The binder covered a surface formed mainly by two helices of a bacterial diguanylate cyclase, with hydrophobic side chains down the middle and charged ones around the rim.

The target sequence: MRGIVRILQSRMLKYNWVGFYMLDSSSPVLVLGPFEGAMTPHTRIPLNQGICGAAASTGKTVVVDDVSKDPRYLACSLETKSEIVVPLFASGRVVGELDIDSHFPAAFGQDDRDLVEHCAALVGKRLEAEMKKK

The starting design, a minibinder of 63 residues: KGAELRRFILQARDFAERKRARNGHTPAAQEAIVIGIDVIQELDPEELTPEDRQILREIRNAQ

Co-folded model of the target and the binder:
Amino acid sequence: MRGIVRILQSRMLKYNWVGFYMLDSSSPVLVLGPFEGAMTPHTRIPLNQGICGAAASTGKTVVVDDVSKDPRYLACSLETKSEIVVPLFASGRVVGELDIDSHFPAAFGQDDRDLVEHCAALVGKRLEAEMKKK
Amino acid sequence: KGAELRRFILQARDFAERKRARNGHTPAAQEAIVIGIDVIQELDPEELTPEDRQILREIRNAQ
Repeated sequence: MRGIVRILQSRMLKYNWVGFYMLDSSSPVLVLGPFEGAMTPHTRIPLNQGICGAAASTGKTVVVDDVSKDPRYLACSLETKSEIVVPLFASGRVVGELDIDSHFPAAFGQDDRDLVEHCAALVGKRLEAEMKKK
Repeated sequence: KGAELRRFILQARDFAERKRARNGHTPAAQEAIVIGIDVIQELDPEELTPEDRQILREIRNAQ
């Protein structure tokens, strides 16, 4: 997971913050996992809050072209203009999400969504395999 | 076994084909394609067969 956030954040100019949130189903909350980019105050996000909450609760990708116009947005950086959040699936269940912020408005088109969803699917499969080893 | 990993490799091939069709063989398009391949290689490398590795090389080097 750390390698993937580093690859995405360092190689894609518009991916200014890349991180994973892991679902703690006992609360439930999304708990900040590996990330690259600026520190964020949102280390635990309730499932009923934010764009991350929407993606986790629906099990569907959420793309926001302008966070200043989205009431769900939890302000973590003044520089963030757009965001994509893609749920991670393991054994058919949401186990977390891949969250990417951009300083550019509307940074996440269909090509970006295709790439990020591809990455999220791979991570979900890896997490599924790691859970079975324990 | 490796069937799900092969599926992800073929998805990366589909992404590469769409990206090149839409944007051509630009450095930006090539970088996005290489990122998709590198993400697959972040998985357990021992699960990649020689055939899987050949498919990934072909994706990276396609014109």

The middle of the site included target residues I4, I7, L115, C119 and L122, alongside H118. The target's acidic D111 and D114 lay at one end, its basic K125 and R126 at the other, and R11 on one flank. The binder laid its first two helices across this surface.

Every structure and binding effect here was computed, and none was measured. Each step made one substitution in the incumbent, the best design up to that point.

## Step 1: V39M

V39, on the binder's second helix, nestled against target I4, C119 and L122. Changing it to methionine was predicted to be deleterious, so valine stayed. The variant could not be placed reliably on the target, which left no contacts to explain the result.

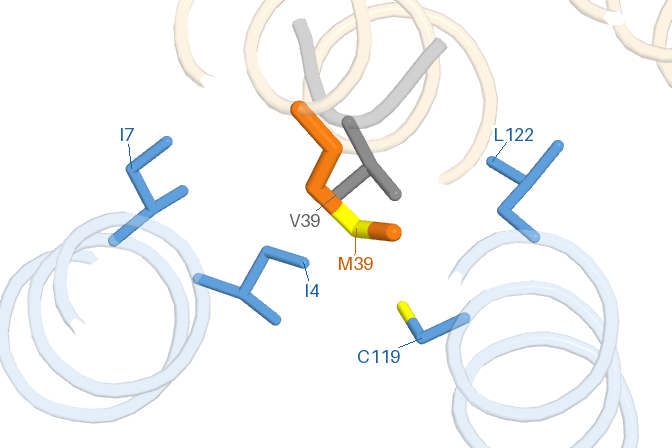
V39M, with the old side chain in gray, the new one in orange, and target I4, I7, C119 and L122 in blue. In every panel, a dashed line is a polar contact in that particular model; a bond that most other predictions lack is treated as absent in the text.

## Step 2: D44Q

In the loop after the second helix, binder D44 only grazed target R126. Glutamine here was predicted to be neutral, and the incumbent stood. Q44 made the same glancing contact, which suggested that the aspartate's charge had been contributing little.

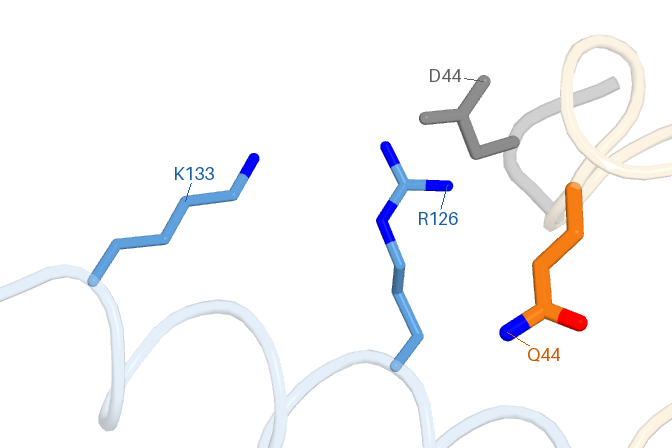
D44Q, shown with target R126 and K133.

## Step 3: V39Y

Tyrosine went into binder position 39, where valine touched target I4, C119 and L122. The substitution was predicted to be harmless, but it was not adopted. The ring kept target I4 and L122 and reached V123 in place of C119. Elsewhere, binder R22 gained a salt bridge to target D114, while binder E4 lost its bridge to target K125, so gains and losses may have cancelled.

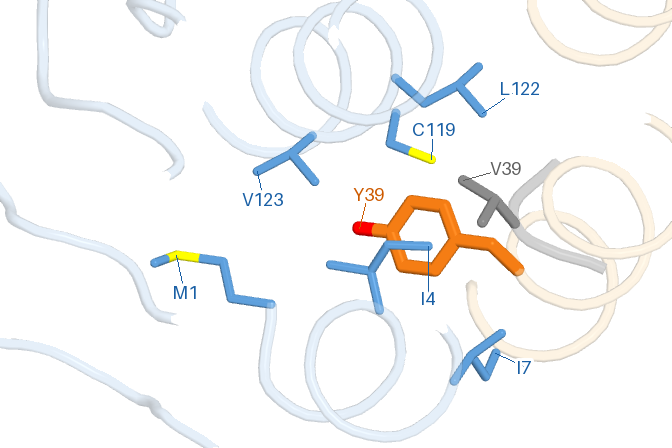
V39Y among target I4, I7, C119, L122 and V123.

## Step 4: D44F

Binder D44, with its faint touch on target R126, became phenylalanine. This was expected to enhance affinity greatly, and the variant became the incumbent. The ring lay against target L122, K125 and R126, and binder F8 and Q11 picked up contacts with target H118. Lysine and arginine carry their charges on long hydrocarbon stems, and together with the leucine those stems probably offered a nonpolar shelf that neither aspartate nor glutamine could use.

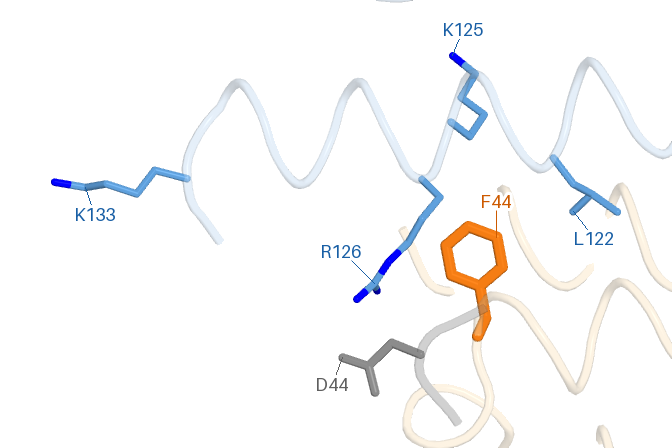
D44F with target L122, K125 and R126.

## Step 5: E31R

E31, on the binder's second helix, rested against target R11. Reversing its charge with arginine was predicted to be harmful, and glutamate was retained. R31 lay against target M12 instead, and binder F8 and Q11 lost touch with target H118. Repulsion between the two arginines was a plausible cause.

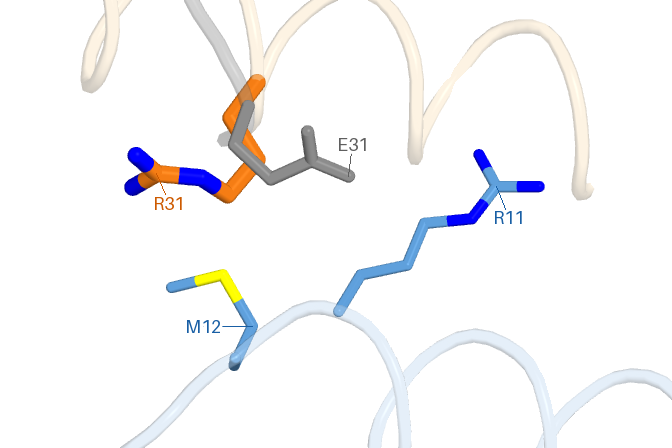
E31R beside target R11 and M12.

## Step 6: D38P

Further along that helix, proline replaced binder D38, which formed a salt bridge with target R11. The predicted effect was strongly deleterious, and the incumbent stayed. No dependable bound arrangement emerged. Proline lacks both the negative charge and the backbone amide hydrogen that a helix uses, so the damage could have come from the missing bridge, a distorted helix, or both.

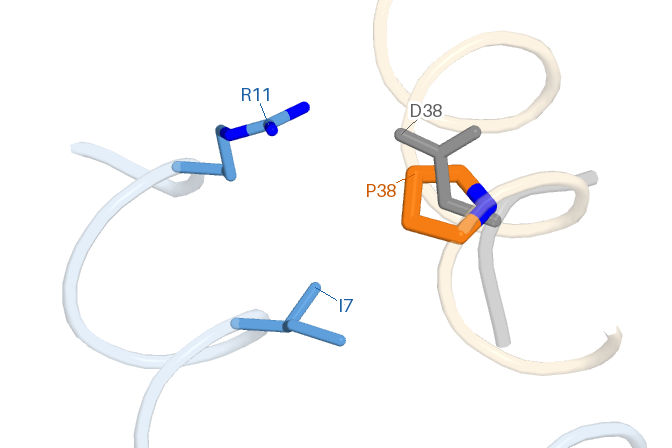
D38P with target I7 and R11.

## Step 7: E4Q

Near the start of the first helix, binder E4 lay along target K125 and formed a salt bridge with it. Substituting glutamine was expected to reduce affinity, so E4 remained. Q4 still touched the lysine, but the bridge was gone, as were some contacts with target H118 and R11. Because the two side chains are almost the same shape, the comparison pointed to the charge as the useful feature.

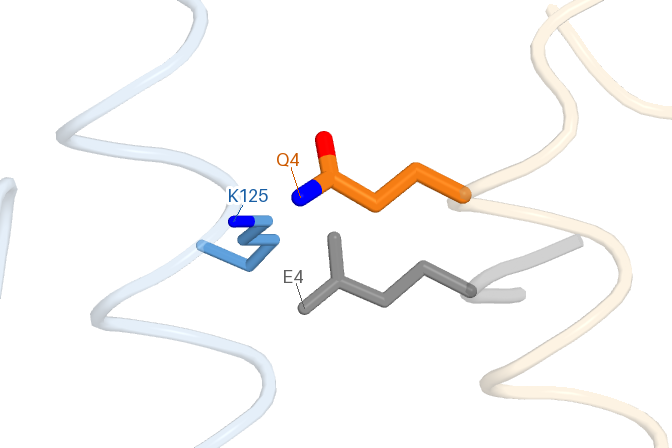
E4Q next to target K125.

## Step 8: L43Y

Binder L43, at the end of the second helix, sat among target I4, L122, V123 and R126. Tyrosine in its place was predicted to be very harmful and was set aside. The modelled complex was too uncertain to read contacts from. A space that suited leucine may have had no room for a longer, rigid ring with a polar tip.

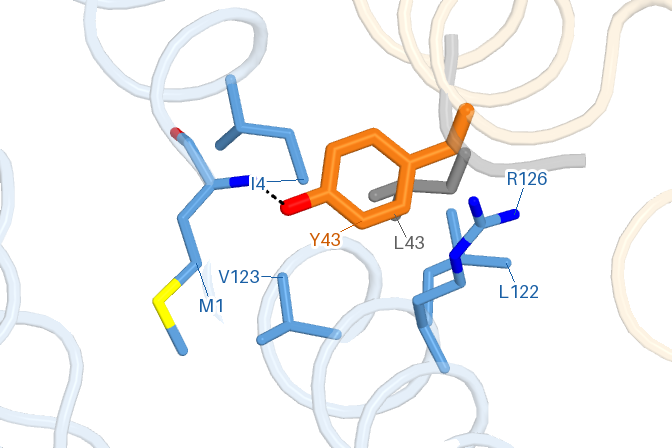
L43Y among target I4, L122, V123 and R126.

## Step 9: V39I

Binder V39, which in this incumbent touched target I4, I7 and C119, grew by one carbon to isoleucine. Affinity was expected to be sharply reduced, and valine kept its place. I39 touched the same residues, while the binder's first helix lost contacts with target H118 and D111. Extra bulk on a stiff, branched side chain might have shifted the binder. Size alone was no explanation, however, since tyrosine had been tolerated in the starting design.

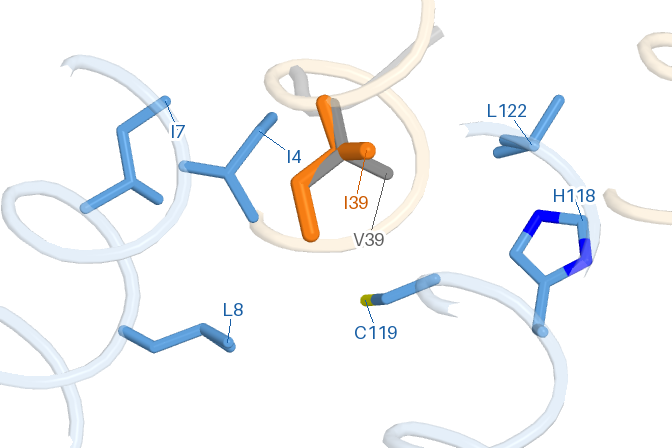
V39I with target I4, I7, H118, C119 and L122.

## Step 10: F15R

On the first helix, binder F15 leaned on target D111 and D114. An arginine beside these acids was predicted to be deleterious, and phenylalanine stayed. R15 bridged to neither acid and instead hydrogen-bonded to target H118. Binder F8 and Q11 lost that histidine, and binder R18 lost its salt bridge to target D114. The newcomer seemed to displace more than it supplied.

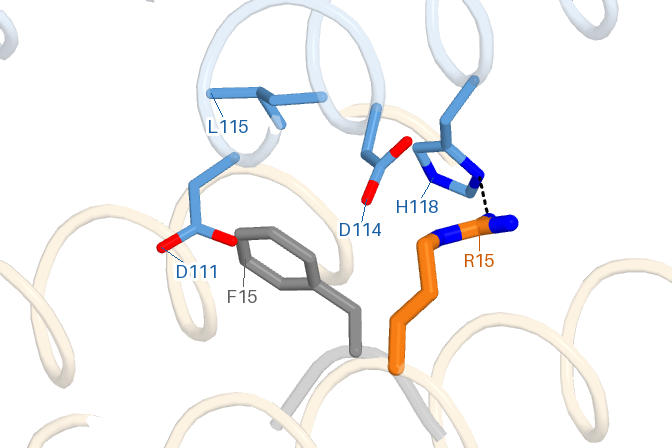
F15R with target D111, D114, L115 and H118.

## Step 11: V34D

Binder V34, on the second helix, only brushed target R11. Aspartate here was predicted to be beneficial, and it joined F44 in a new incumbent. D34 itself still hardly reached the arginine, but binder E31 now formed a salt bridge with it, and binder F15 regained contact with target L115. The likely advantage was a more negative surface facing the positive target R11.

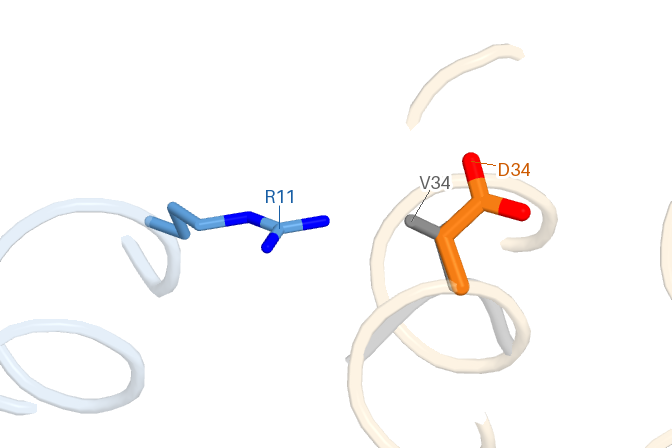
V34D near target R11.

## Step 12: A32K

Lysine replaced binder A32, a second-helix residue in marginal contact with target L115. The change was expected to reduce affinity and was not kept. K32 reached target M12, D111 and L115 and formed a salt bridge with target D112. However, binder F15 came away from target D111 and D114, and binder Q11 lost its hydrogen bond to target H118. The long side chain apparently made its contacts at the first helix's expense.

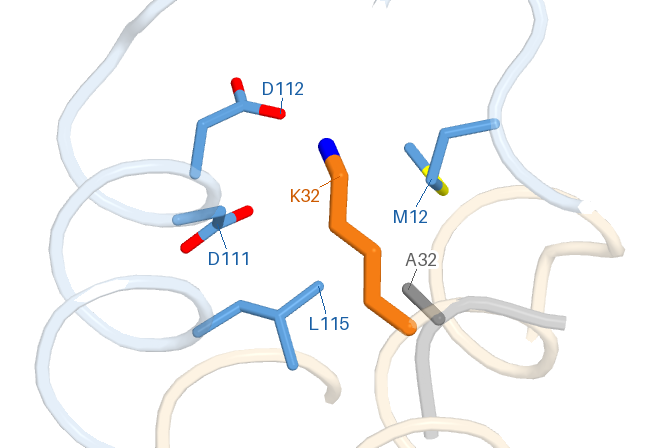
A32K with target M12, D111, D112 and L115.

## Step 13: I35H

Binder I35, midway along the second helix, fitted against target I7, R11, M12 and L115. Histidine there was predicted to be highly deleterious, leaving the incumbent unchanged. The variant had no trustworthy placement on the target. A rigid, polar ring may have been hard to accommodate among these close, mostly hydrophobic neighbours.

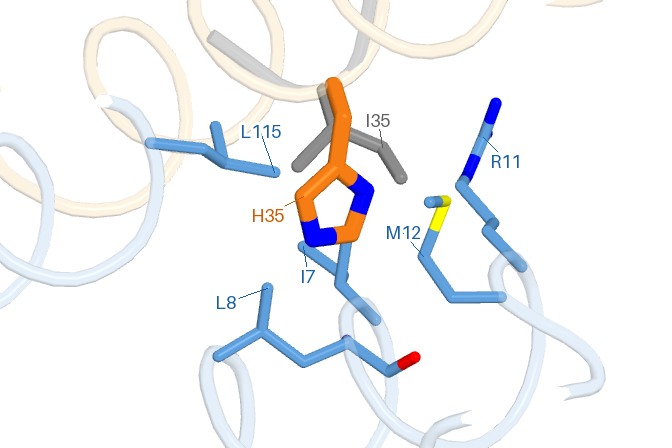
I35H among target I7, R11, M12 and L115.

## Step 14: R22H

Late in the first helix, binder R22 formed a salt bridge with target D111. Exchanging it for histidine was predicted to be harmful, so arginine remained. H22 made no lasting contact with the target. Being shorter and mostly uncharged at neutral pH, it presumably lacked both the reach and the attraction.

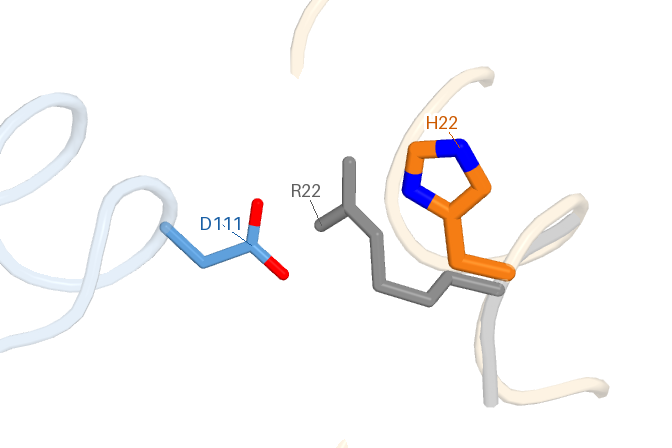
R22H and target D111.

## Step 15: F15I

Isoleucine replaced binder F15, whose ring now lay over target D111, D114 and L115. The prediction was neutral, and the incumbent kept phenylalanine. I15 touched target D114 and H118. Binder R22 gained a salt bridge to target D114, while hydrogen bonding to target H118 shifted from binder Q11 and G36 to binder F8. A smaller hydrophobic residue seemed to support a different but comparable arrangement.

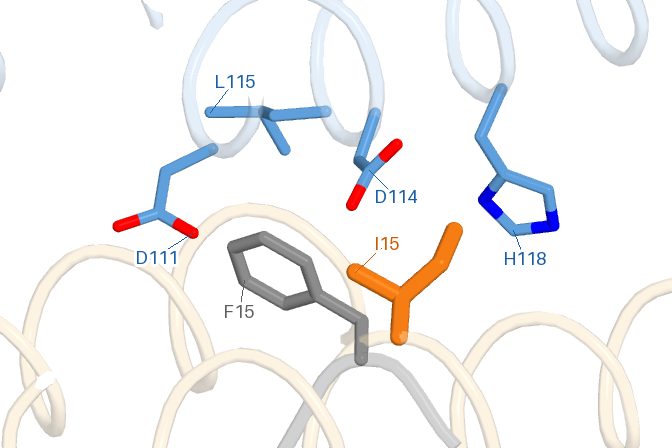
F15I with target D111, D114, L115 and H118.

## Step 16: I35A

Binder I35, still against target I7, R11, M12 and L115, was cut back to alanine. This was predicted to be helpful, and the variant took over as incumbent, carrying D34 and F44 with it. A35 touched only target R11, and binder G36 lost its backbone hydrogen bond to target H118. In return, binder D34 formed a salt bridge with target R11, and binder A32 met target M12. Removing bulk probably let these neighbours settle closer, a reading that also fitted the poor result with histidine.

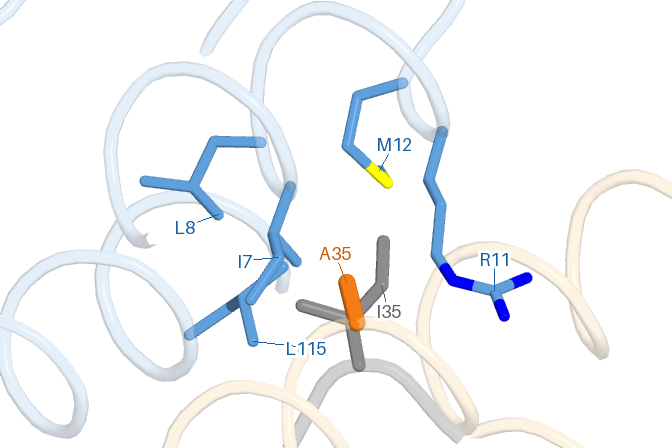
I35A among target I7, R11, M12 and L115.

## Step 17: K19I

Binder K19, on the first helix, was salt-bridged to target D111. With isoleucine there, affinity was expected to be reduced, and lysine was retained. I19 still touched the aspartate, and binder N23 added a hydrogen bond to it. Neither contact appeared to make up for the lost pairing of charges.

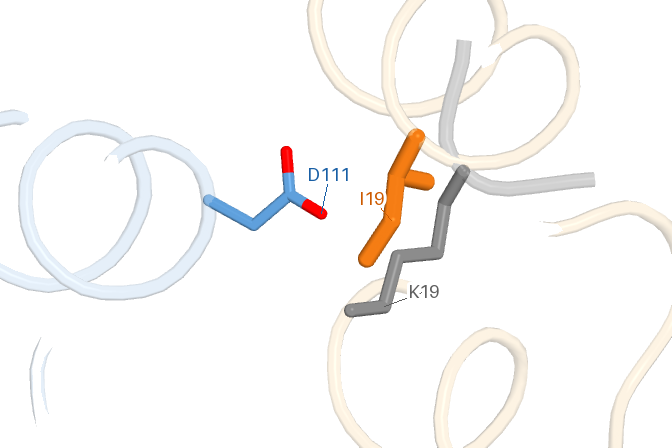
K19I beside target D111.

## Step 18: F15I

Isoleucine again replaced binder F15, which touched target D111, D114 and L115, this time in the design carrying A35. It was predicted to be harmless, with no advantage, so F15 stayed. As before, I15 met target D114 and H118. Binder F8 no longer rested on that histidine, nor binder E31 on target R11, and the exchange seemed to come out even.

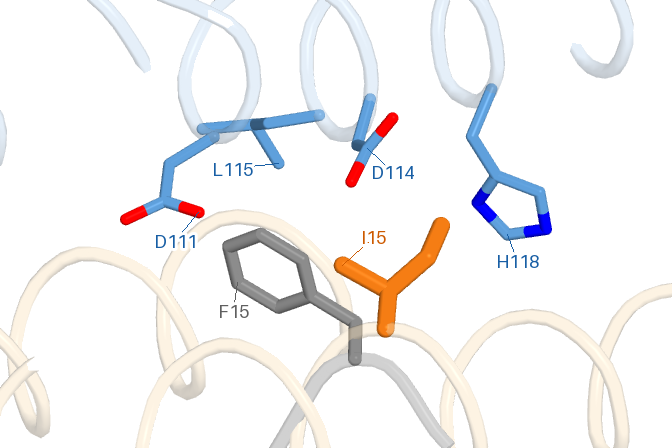
F15I, shown with target D111, D114, L115 and H118.

## The best design and what the target favored

The best design combined D44F, V34D and I35A. It was predicted to bind far better than the starting design, and its interface was modelled with confidence.

Its sequence: KGAELRRFILQARDFAERKRARNGHTPAAQEAIDAGIDVIQELFPEELTPEDRQILREIRNAQ

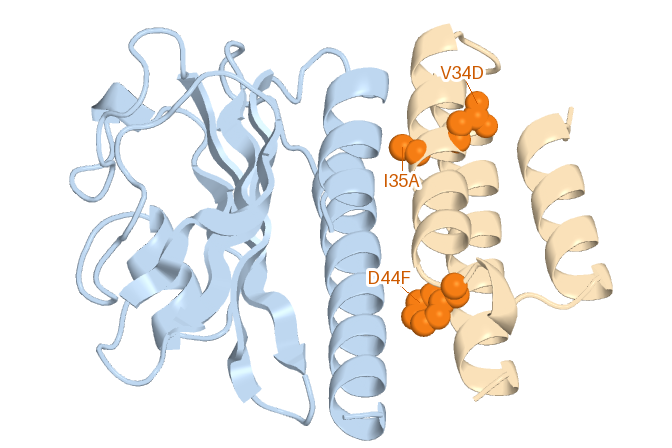
The whole final complex, with the target in pale blue, the binder in pale orange, and the substituted side chains D34, A35 and F44 as orange spheres.

The predictions favored a hydrophobic centre, with binder F8, V39, I40, L43 and F44 covering the region around target I4 and L122. The largest gain came from an aromatic ring at binder position 44, against target L122, K125 and R126. Fit mattered as much as hydrophobicity: nothing tried surpassed valine at binder position 39 or leucine at 43, position 35 did best with little alanine, and position 15 accepted phenylalanine or isoleucine. Binder F8 and I40 were never varied, so their roles rested on modelled contacts alone.

Around the rim, the predictions favored complementary charge. That meant acids at binder positions 31, 34 and 38 facing target R11, an acid at binder position 4 facing target K125, and long basic side chains at binder positions 19 and 22 facing target D111. Binder R18, also never varied, paired with target D114.

They disfavored removing or reversing the rim charges that were tested, and putting proline at binder position 38. Also to be avoided in the binder were methionine or isoleucine at 39, tyrosine at 43, histidine at 35, and long basic side chains at 15 or 32, where new contacts came at the cost of existing ones.